Client: The target is a bacterial muconolactone isomerase domain-containing protein: MALFAVLATQAPAAGEREVFLRRLPEGFAYTKELVDKGVIRHSWIRVGASGGLNIYDVDSHEELLSVLYSNPVSPHLRFEVIPLAEPESFDPAAYLSKWNAKTRNDSVGEAAHVH

The starting nanobody, numbered sequentially along the chain, is: EVQLVESGGGLVQPGRSLTLSCAASGFLVRRFRMGWYRQAPGKQRELVAAIVDEKIEYADSVKGRFTISRDNAKNSIYLQMNSLRPEDTALYYCAAKPLNRPGKDWWGQGTQVTVSS

This is the structural model for those sequences.
């Protein structure tokens, strides 16, 4: 129903790196279960950062919240959530039309209008 | 626990119709490429029909006779089989193929369809 790109970054608190590493296999097993059930559509390891990028297919923000924080290692992760829309949801021609109307009404150099 | 349970198979005469049903549990059908496959004795399993999002694909041999549908509220897919022929005789499987990479295929046990006089 709704797609979310979620960037996960490893962020164990000072002194918690060993605890995090010991639990990491549980985190991967959890992620694999989500992949197998289609909750995660795509999963990648981030080359330039310690963490991953997953595309979640969920029905609500509440489901996403539950799914993210049910990960056994979520106390050691920081999440950035990017809501996604299909490209077909954006009409460039309609956007251009609105932009042109706004530009004609915003007078830079027109005698009657304020900038 | 993931399950796919097919039903609606049986013995029918040529020219008659059947509706197959597949109920899914443990995952949502909207999250997968859902499909019907069939295997006749001594032959390889082949795609009959598949549905993902709003796109539908049919094997050439069933176009115009078979219709796949999905009901997200019942978490099920269906295969309406019209104008059945003896060559449609096969074990019919429901399958969920992943949209994701990597992913896992899920298969039902199959339901037998026999078209004979």
């Amino acid at each position: 129903m709704a797609l979310f790109a979620v960037l996960a970054t490893q962020a164990p608190a000072a002194g918690e790196r060993e605890v995090f590493l010991r639990r990491l296999p549980e985190g991967f097993a959890y992620t694999k279960e989500l992949v197998d059930k289609g909750v995660i559509r795509h999963s990648w390891i981030r080359v330039g950062a310690s963490g991953g990028l997953n595309i979640y297919d969920v029905d609500s923000h509440e489901e996403l919240l539950s799914v993210l924080y049910s990960n056994p290692v979520s106390p050691h992760l920081r999440f950035e959530v990017i809501p996604l829309a299909e490209p077909e949801s954006f009409d460039p021609a309609a956007y251009l039309s609105k932009w042109n109307a706004k530009t004609r009404n915003d007078s830079v150099g027109e005698a009657a209008h304020v900038h | 626990e993931v399950q796919l349970v097919e039903s609606g198979g049986g013995l029918v005469q040529p020219g008659r119709s059947l509706t197959l049903s597949c109920a899914a549990s443990g995952f949502l059908v909207r999250r997968f490429r859902m499909g019907w496959y069939r295997q006749a004795p001594g032959k390889q399993r082949e795609l009959v029909a598949a549905i993902v999002d709003e796109k539908i694909e049919y094997a050439d041999s069933v176009k115009g006779r078979f219709t796949i549908s999905r009901d997200n509220a019942k978490n099920s897919i269906y295969l309406q089989m019209n104008s059945l022929r003896p060559e449609d005789t096969a074990l019919y499987y429901c399958a969920a193929k992943p949209l994701n990479r990597p992913g896992k295929d899920w298969w039902g046990q199959g339901t037998q369809v026999t078209v004979s006089s």

Consultant: All the structures and binding outcomes here are computed rather than measured, so treat them as reasonable guesses.

Client: Would swapping the binder's Asn100 to Phe, in CDR3, improve our hit against the target?

Consultant: No, it's predicted to be a lateral change. Neither the start nor this variant can be placed reliably on the target, so there are no contacts to interpret. The start remains the running best.

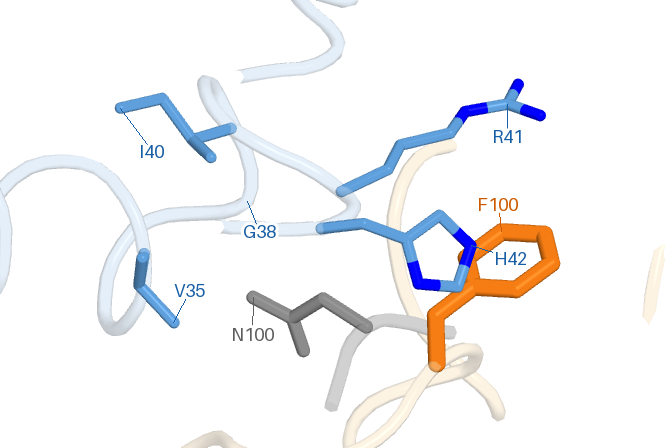
Asn100 to Phe, with the old side chain in gray, the new one in orange, and target residues including Val35, Arg41 and His42 in blue. Only one of the repeated predictions is pictured each time, with dashes for its possible hydrogen bonds; the text goes by what most predictions agree on, which may be fewer bonds.

Client: Before I put Gly103 to Val, also in CDR3, on the order sheet, does it hurt binding?

Consultant: Yes, predicted binding suffers. The binding pose is still uncertain, so contacts can't say why. Glycine allows backbone shapes that branched valine resists, which may matter in this loop.

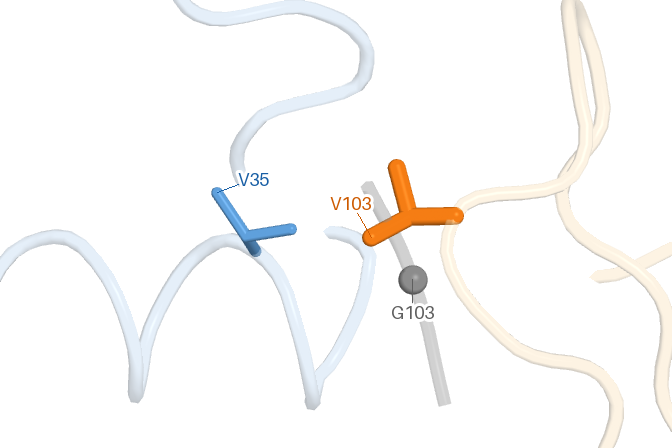
Gly103 to Val, shown with the target's Val35.

Client: Does the CDR3 variant with Leu99 to Val and Arg101 to Lys outperform the running best?

Consultant: No, they're expected to perform alike. Both swaps are conservative, keeping one position hydrophobic and the other positive, and no dependable pose emerges. We stay with the start.

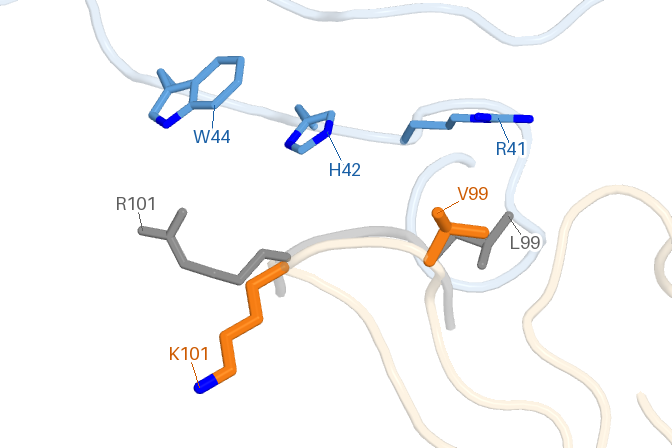
Leu99 to Val and Arg101 to Lys, with target residues Arg41, His42 and Trp44.

Client: Phe32 to Ser, in CDR1, would impair recognition of the target. True?

Consultant: True, modelled recognition is impaired. A large hydrophobic ring gives way to a small polar group, but without a trustworthy pose I can't tie the loss to any contact.

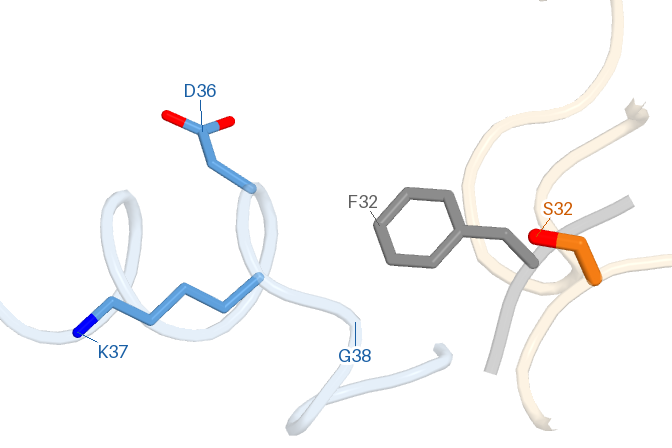
Phe32 to Ser, with target residues Asp36, Lys37 and Gly38.

Client: Would trading the running best for the CDR3 variant Pro102 to Trp improve our hit?

Consultant: Yes, a large predicted improvement, and the binder now settles into a definite pose. Its Trp102 lies against Phe28, Thr31, Lys32 and Val35 on a target helix, and its backbone hydrogen-bonds to Lys32. The broad indole ring plausibly suits this largely nonpolar patch, which includes the lysine's carbon chain. Removing proline may also free the loop. This becomes the running best.

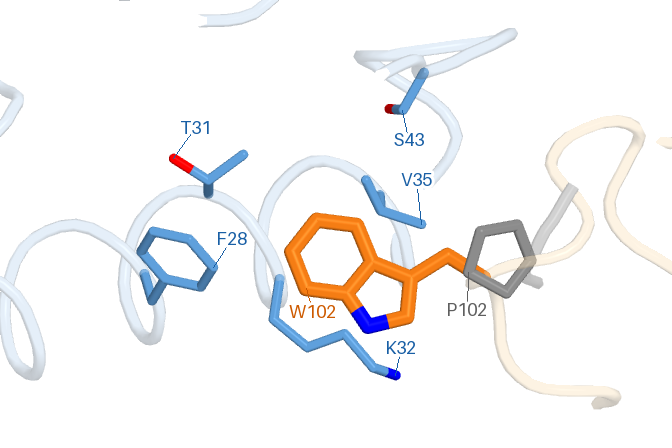
Pro102 to Trp, with target residues Phe28, Thr31, Lys32 and Val35.

Client: Before I order Asp53 to Ser, in CDR2, together with Trp102 to Tyr, does the pair hurt binding?

Consultant: Yes, computed binding suffers. Ser53 loses the salt bridge that Asp53 makes with the target's Arg41. Tyr102 leaves the helix for His42 and Ser43 on a target strand, while the binder's Asn100 loses its packing against Val35 and His42 and its backbone hydrogen bond with Arg41. Either swap could be responsible, and neither is kept.

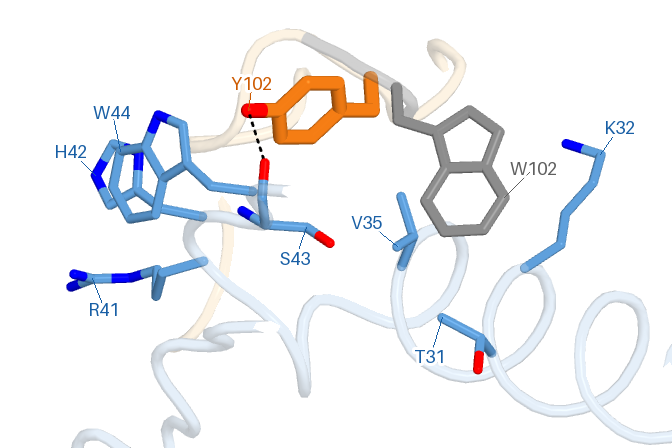
Trp102 to Tyr, with target residues including Val35, His42 and Ser43.

Client: Does Asn100 to Ser with Trp102 to Phe outperform the running best?

Consultant: No, it's predicted to underperform badly. Asn100 rests against the target's Val35, Arg41 and His42 and hydrogen-bonds to Ser43 and the backbones of Ile40 and Arg41. Serine keeps only the Arg41 backbone bond. Phe102 holds the target's Lys32 and Val35 but misses Phe28 and Thr31. Shrinking both side chains at once may leave the loop too little grip.

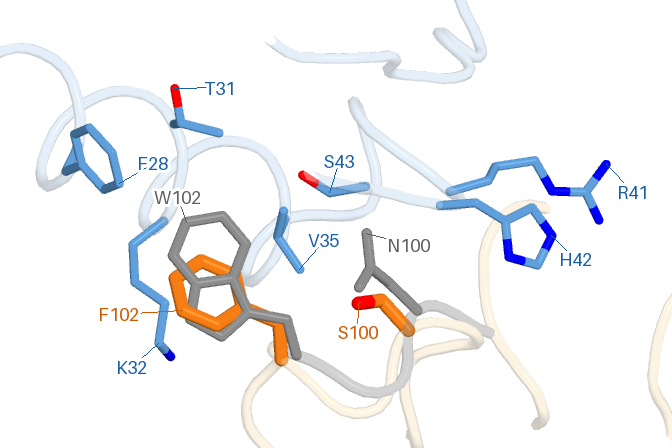
Asn100 to Ser and Trp102 to Phe, with target residues including Phe28, Val35 and Arg41.

Client: Trp102 to Asn on its own would impair recognition. True?

Consultant: True, recognition is expected to weaken. Asn102 keeps the backbone hydrogen bond to the target's Lys32 but gives up the helix packing, and the binder's Asn100 comes away from the target's His42. A small polar amide seems a poor substitute for the ring in this design, so Trp102 stays.

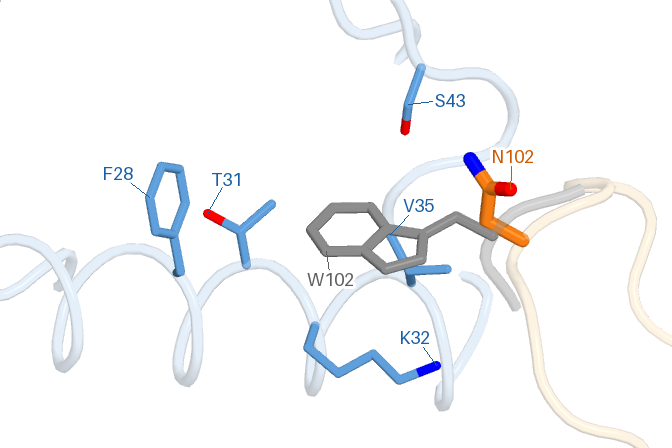
Trp102 to Asn, with target residues Phe28, Thr31, Lys32 and Val35.

Client: Would moving to the Phe32 to Leu variant improve our hit?

Consultant: Yes, a predicted improvement. The binder's Leu32 sits against the target's Lys37 and Gly38, where a helix runs into a loop, just as phenylalanine does. The differences lie elsewhere. The binder's Arg31 switches its salt bridge from Asp57 to Asp59, Pro98 meets Asp36, and Trp102 reaches Ser43, although Asn100 loses its hydrogen bonds to the target backbone at Ile40 and Arg41. Perhaps the slimmer hydrophobic side chain lets the loops seat better. This is the new running best, carrying Leu32 and Trp102.

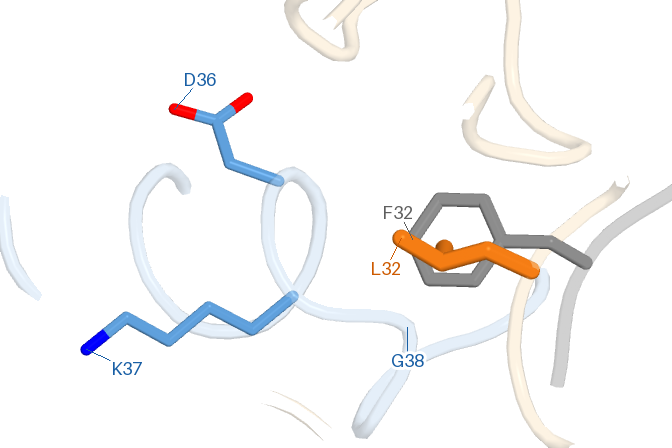
Phe32 to Leu, with target residues Asp36, Lys37 and Gly38.

Client: Before Arg30 to Lys, in CDR1, goes on the order sheet, does it hurt binding?

Consultant: No, it's essentially neutral in the predictions. Arg30 leans on the target's Met1 and forms salt bridges with Asp57 and Asp59, whereas lysine keeps only the Asp59 bridge. A positive charge near this acidic patch may be enough. With nothing gained, Arg30 stays.

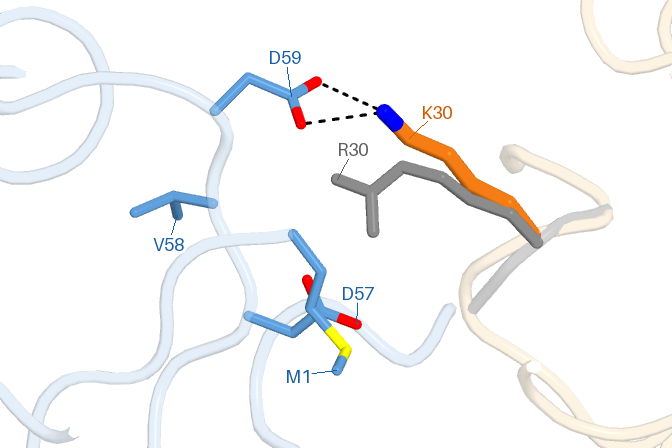
Arg30 to Lys, with target residues Met1, Asp57 and Asp59.

Client: Does Arg31 to Tyr with Leu99 to Ile outperform the running best?

Consultant: No, its predicted binding falls far short, and it has no reliable placement on the target. In the running best, Arg31 lies along the target's Gly38, Val39 and Asp57, hydrogen-bonds to the Asp57 backbone, and pairs with Asp59 and Glu63. Leu99 rests on the target's Arg41. Uncharged tyrosine can't form those salt bridges, which makes it a likely cause, but isoleucine's different branching could contribute too.

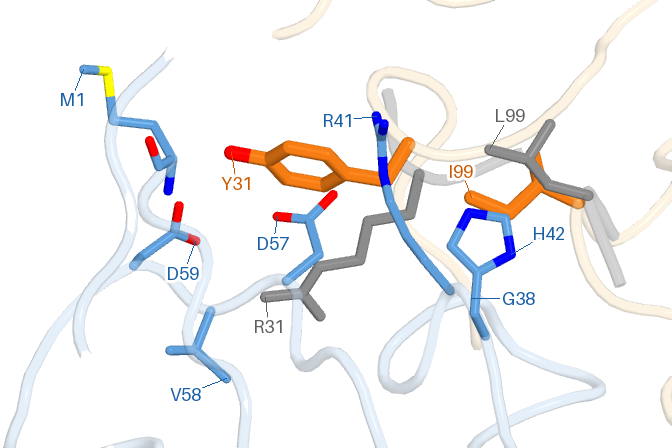
Arg31 to Tyr and Leu99 to Ile, laid onto the earlier design's pose, with target residues including Arg41, Asp57 and Asp59.

Client: With Leu32 now in the binder, Trp102 to Asn would impair recognition. True?

Consultant: Not true; predicted recognition holds about steady. Asn102 only grazes the target's Lys32, giving up tryptophan's packing, but the binder's Asn100 regains its backbone hydrogen bond with the target's Arg41. That may compensate. The same swap is a setback when the binder has Phe32, so a residue's value depends on the rest of the design. The running best is unchanged.

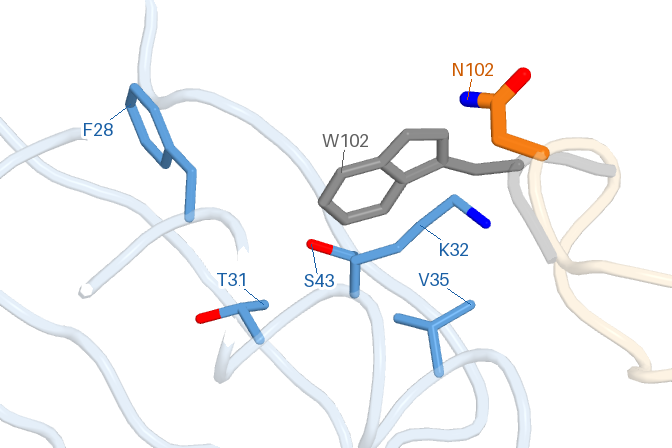
Trp102 to Asn, with target residues Thr31, Lys32, Val35 and Ser43.

Client: Would replacing the running best with the Leu32 to Ala and Asp53 to Gln variant improve our hit?

Consultant: No, it's a large predicted setback. Alanine makes no lasting contact where leucine covers the target's Lys37 and Gly38, and neutral Gln53 merely brushes the target's Arg41, with no salt bridge. Packing and charge pairing go together, so I can't divide the blame.

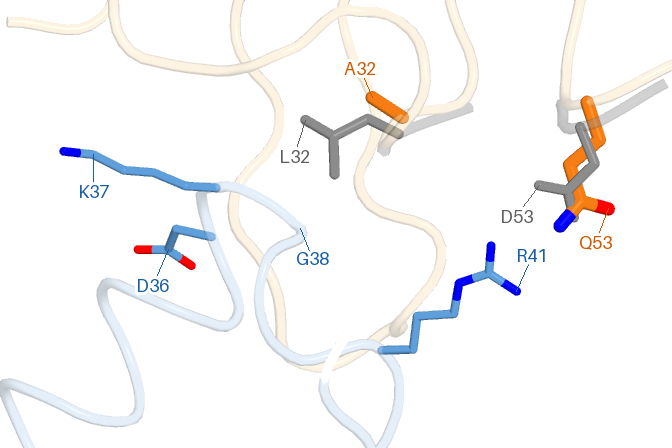
Leu32 to Ala and Asp53 to Gln, with target residues Lys37, Gly38 and Arg41.

Client: Before I order Leu32 to Tyr with Asp53 to Tyr, does that hurt binding?

Consultant: Yes, modelled binding suffers severely, and the pose becomes too uncertain to read. Tyr53 lacks the charge to pair with the target's Arg41, and Tyr32 may be too bulky for leucine's place against Lys37 and Gly38. Both explanations are inferences from the old contacts.

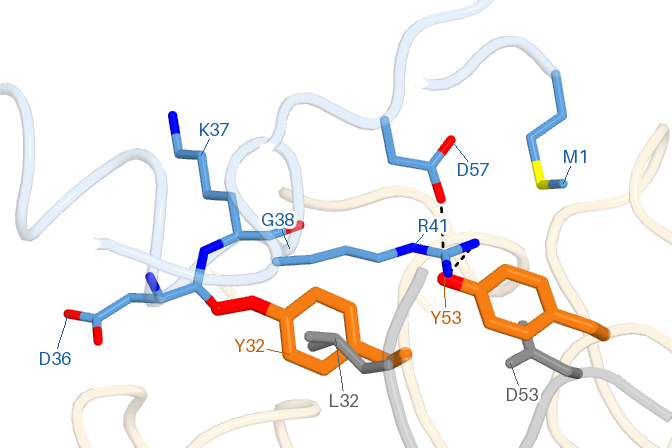
Leu32 to Tyr and Asp53 to Tyr, with target residues including Lys37, Gly38 and Arg41.

Client: Does Leu32 to His with Trp102 to Val outperform the running best?

Consultant: No, it's expected to underperform by a wide margin. His32 still meets the target's Lys37 and adds a hydrogen bond to the Asp36 backbone, but lets go of Gly38. Val102 retains only the backbone bond to the target's Lys32. The binder's Pro98 leaves Asp36, and its Trp106 trades a hydrogen bond there for packing against Lys37. The new contacts apparently don't repay what is lost along the helix, though neither swap is isolated.

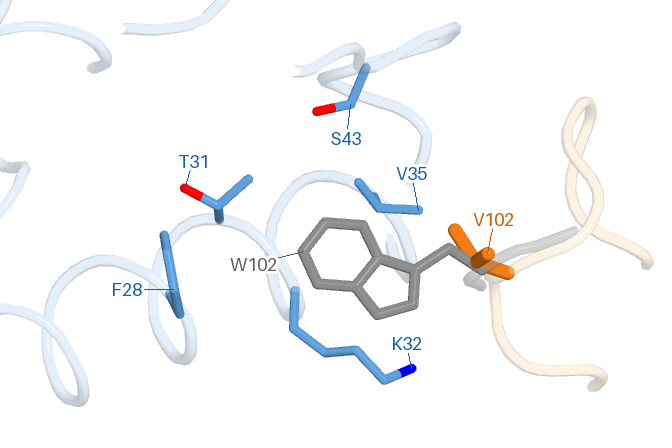
Trp102 to Val, with target residues Thr31, Lys32, Val35 and Ser43.

Client: Trp102 to Phe alone would impair recognition. True?

Consultant: Not true; computed recognition stays about level. Phe102 only skims the target's Lys32, Val35 and Asp36, but the binder's Asn100 gains hydrogen bonds to Ser43 and the Arg41 backbone. As with asparagine here, a looser hold on the helix may be offset on the strand. We keep Trp102.

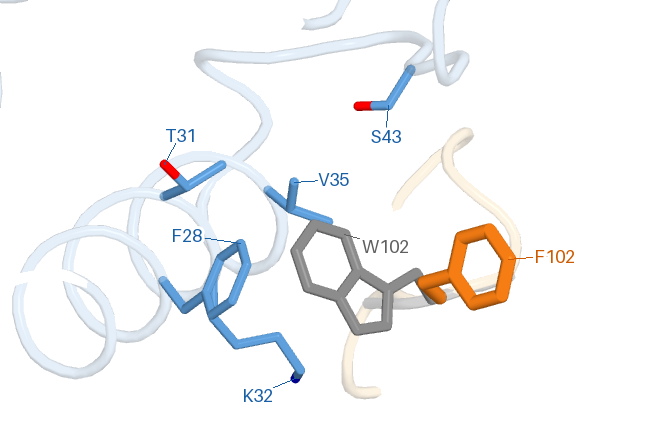
Trp102 to Phe, with target residues Thr31, Lys32, Val35 and Ser43.

Client: Would adopting Gly26 to Asp, in CDR1, along with Asn100 to Ser improve our hit?

Consultant: Yes, an improvement in predicted binding. Binder position 26 makes only glancing contact with the target's Lys37, before and after. Ser100 gives up asparagine's packing against the target's Val35 and forms a backbone-to-backbone hydrogen bond with Arg41. Serine may let the loop approach the strand, and aspartate may be attracted to the lysine, but neither can take the credit alone. Both join the running best.

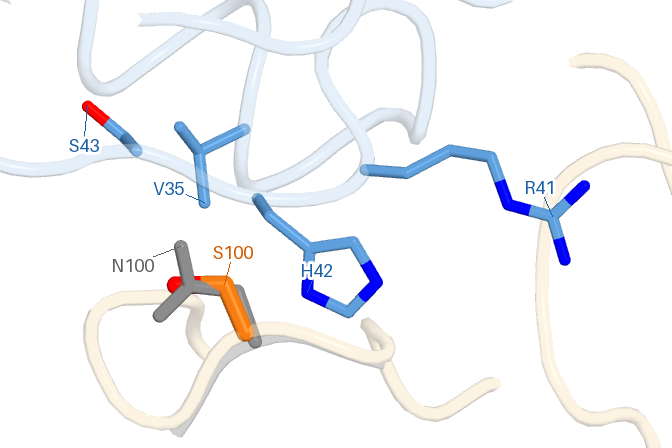
Asn100 to Ser, with target residues Val35, Arg41, His42 and Ser43.

Client: Before I put Gly103 to Lys on the order sheet, does it hurt binding?

Consultant: Yes, predicted binding suffers greatly. Gly103 lightly touches the target's Lys32, Val35 and Asp36, while lysine finds no stable partner and the binder shifts position. Its Arg31 loses the packing against Asp57 and the salt bridge with Asp59, and its Leu32 leaves Gly38. Since valine also fares worse here, the position probably needs glycine's small size or flexibility.

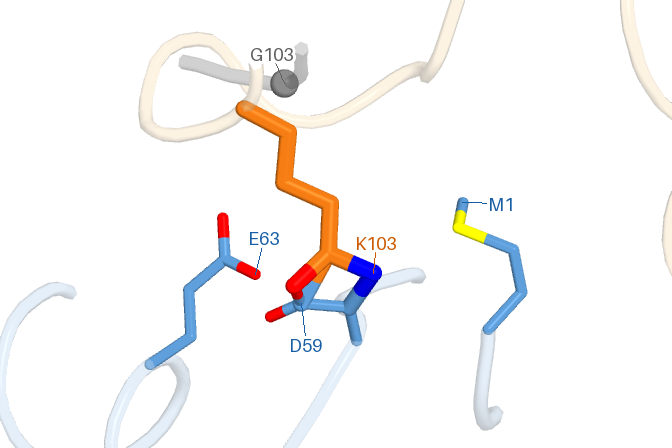
Gly103 to Lys, with the old binder laid onto the new pose and target residues Met1, Asp59 and Glu63.

Client: Which design comes out best overall?

Consultant: The one carrying Gly26 to Asp, Phe32 to Leu, Asn100 to Ser and Pro102 to Trp. It's predicted to bind far better than the start, with a confidently modelled interface. Its sequence is: EVQLVESGGGLVQPGRSLTLSCAASDFLVRRLRMGWYRQAPGKQRELVAAIVDEKIEYADSVKGRFTISRDNAKNSIYLQMNSLRPEDTALYYCAAKPLSRWGKDWWGQGTQVTVSS

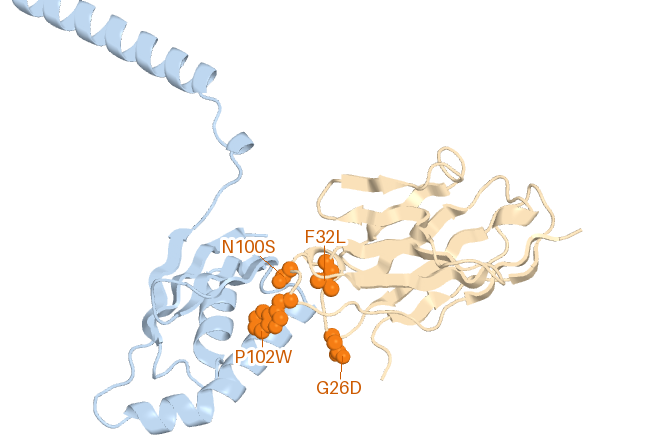
The whole final complex, with the target in pale blue, the binder in pale orange and the side chains that differ from the start as orange spheres.

Client: So what does this target want from a binder?

Consultant: The predictions favor nonpolar cover along its helix, with matching charges nearby. Tryptophan at binder position 102 covers the target's Phe28, Thr31, Lys32 and Val35, although phenylalanine and asparagine do about as well in a binder with Leu32 and Asn100. At binder position 32, a medium hydrophobic side chain suits the target's Lys37 and Gly38, with leucine ahead of phenylalanine and serine behind both. The binder's Phe27 also rests on Lys37, while its Pro98, Lys104 and Trp106 gather around Asp36.

The target's Asp57, Asp59 and Glu63 call for positive residues in CDR1: arginine or lysine at 30, and arginine at 31. The target's Arg41 takes a salt bridge from the binder's Asp53, packing from Leu99 and a backbone hydrogen bond from Ser100. That serine is favored alongside Asp26 and Trp102, but isn't assessed alone.

The predictions argue against replacing the binder's Gly103 with something larger, even though it makes so little contact. They also disfavor variants that remove the charge at 31 or 53, or put alanine, histidine or tyrosine at 32, though those warnings rest on paired swaps.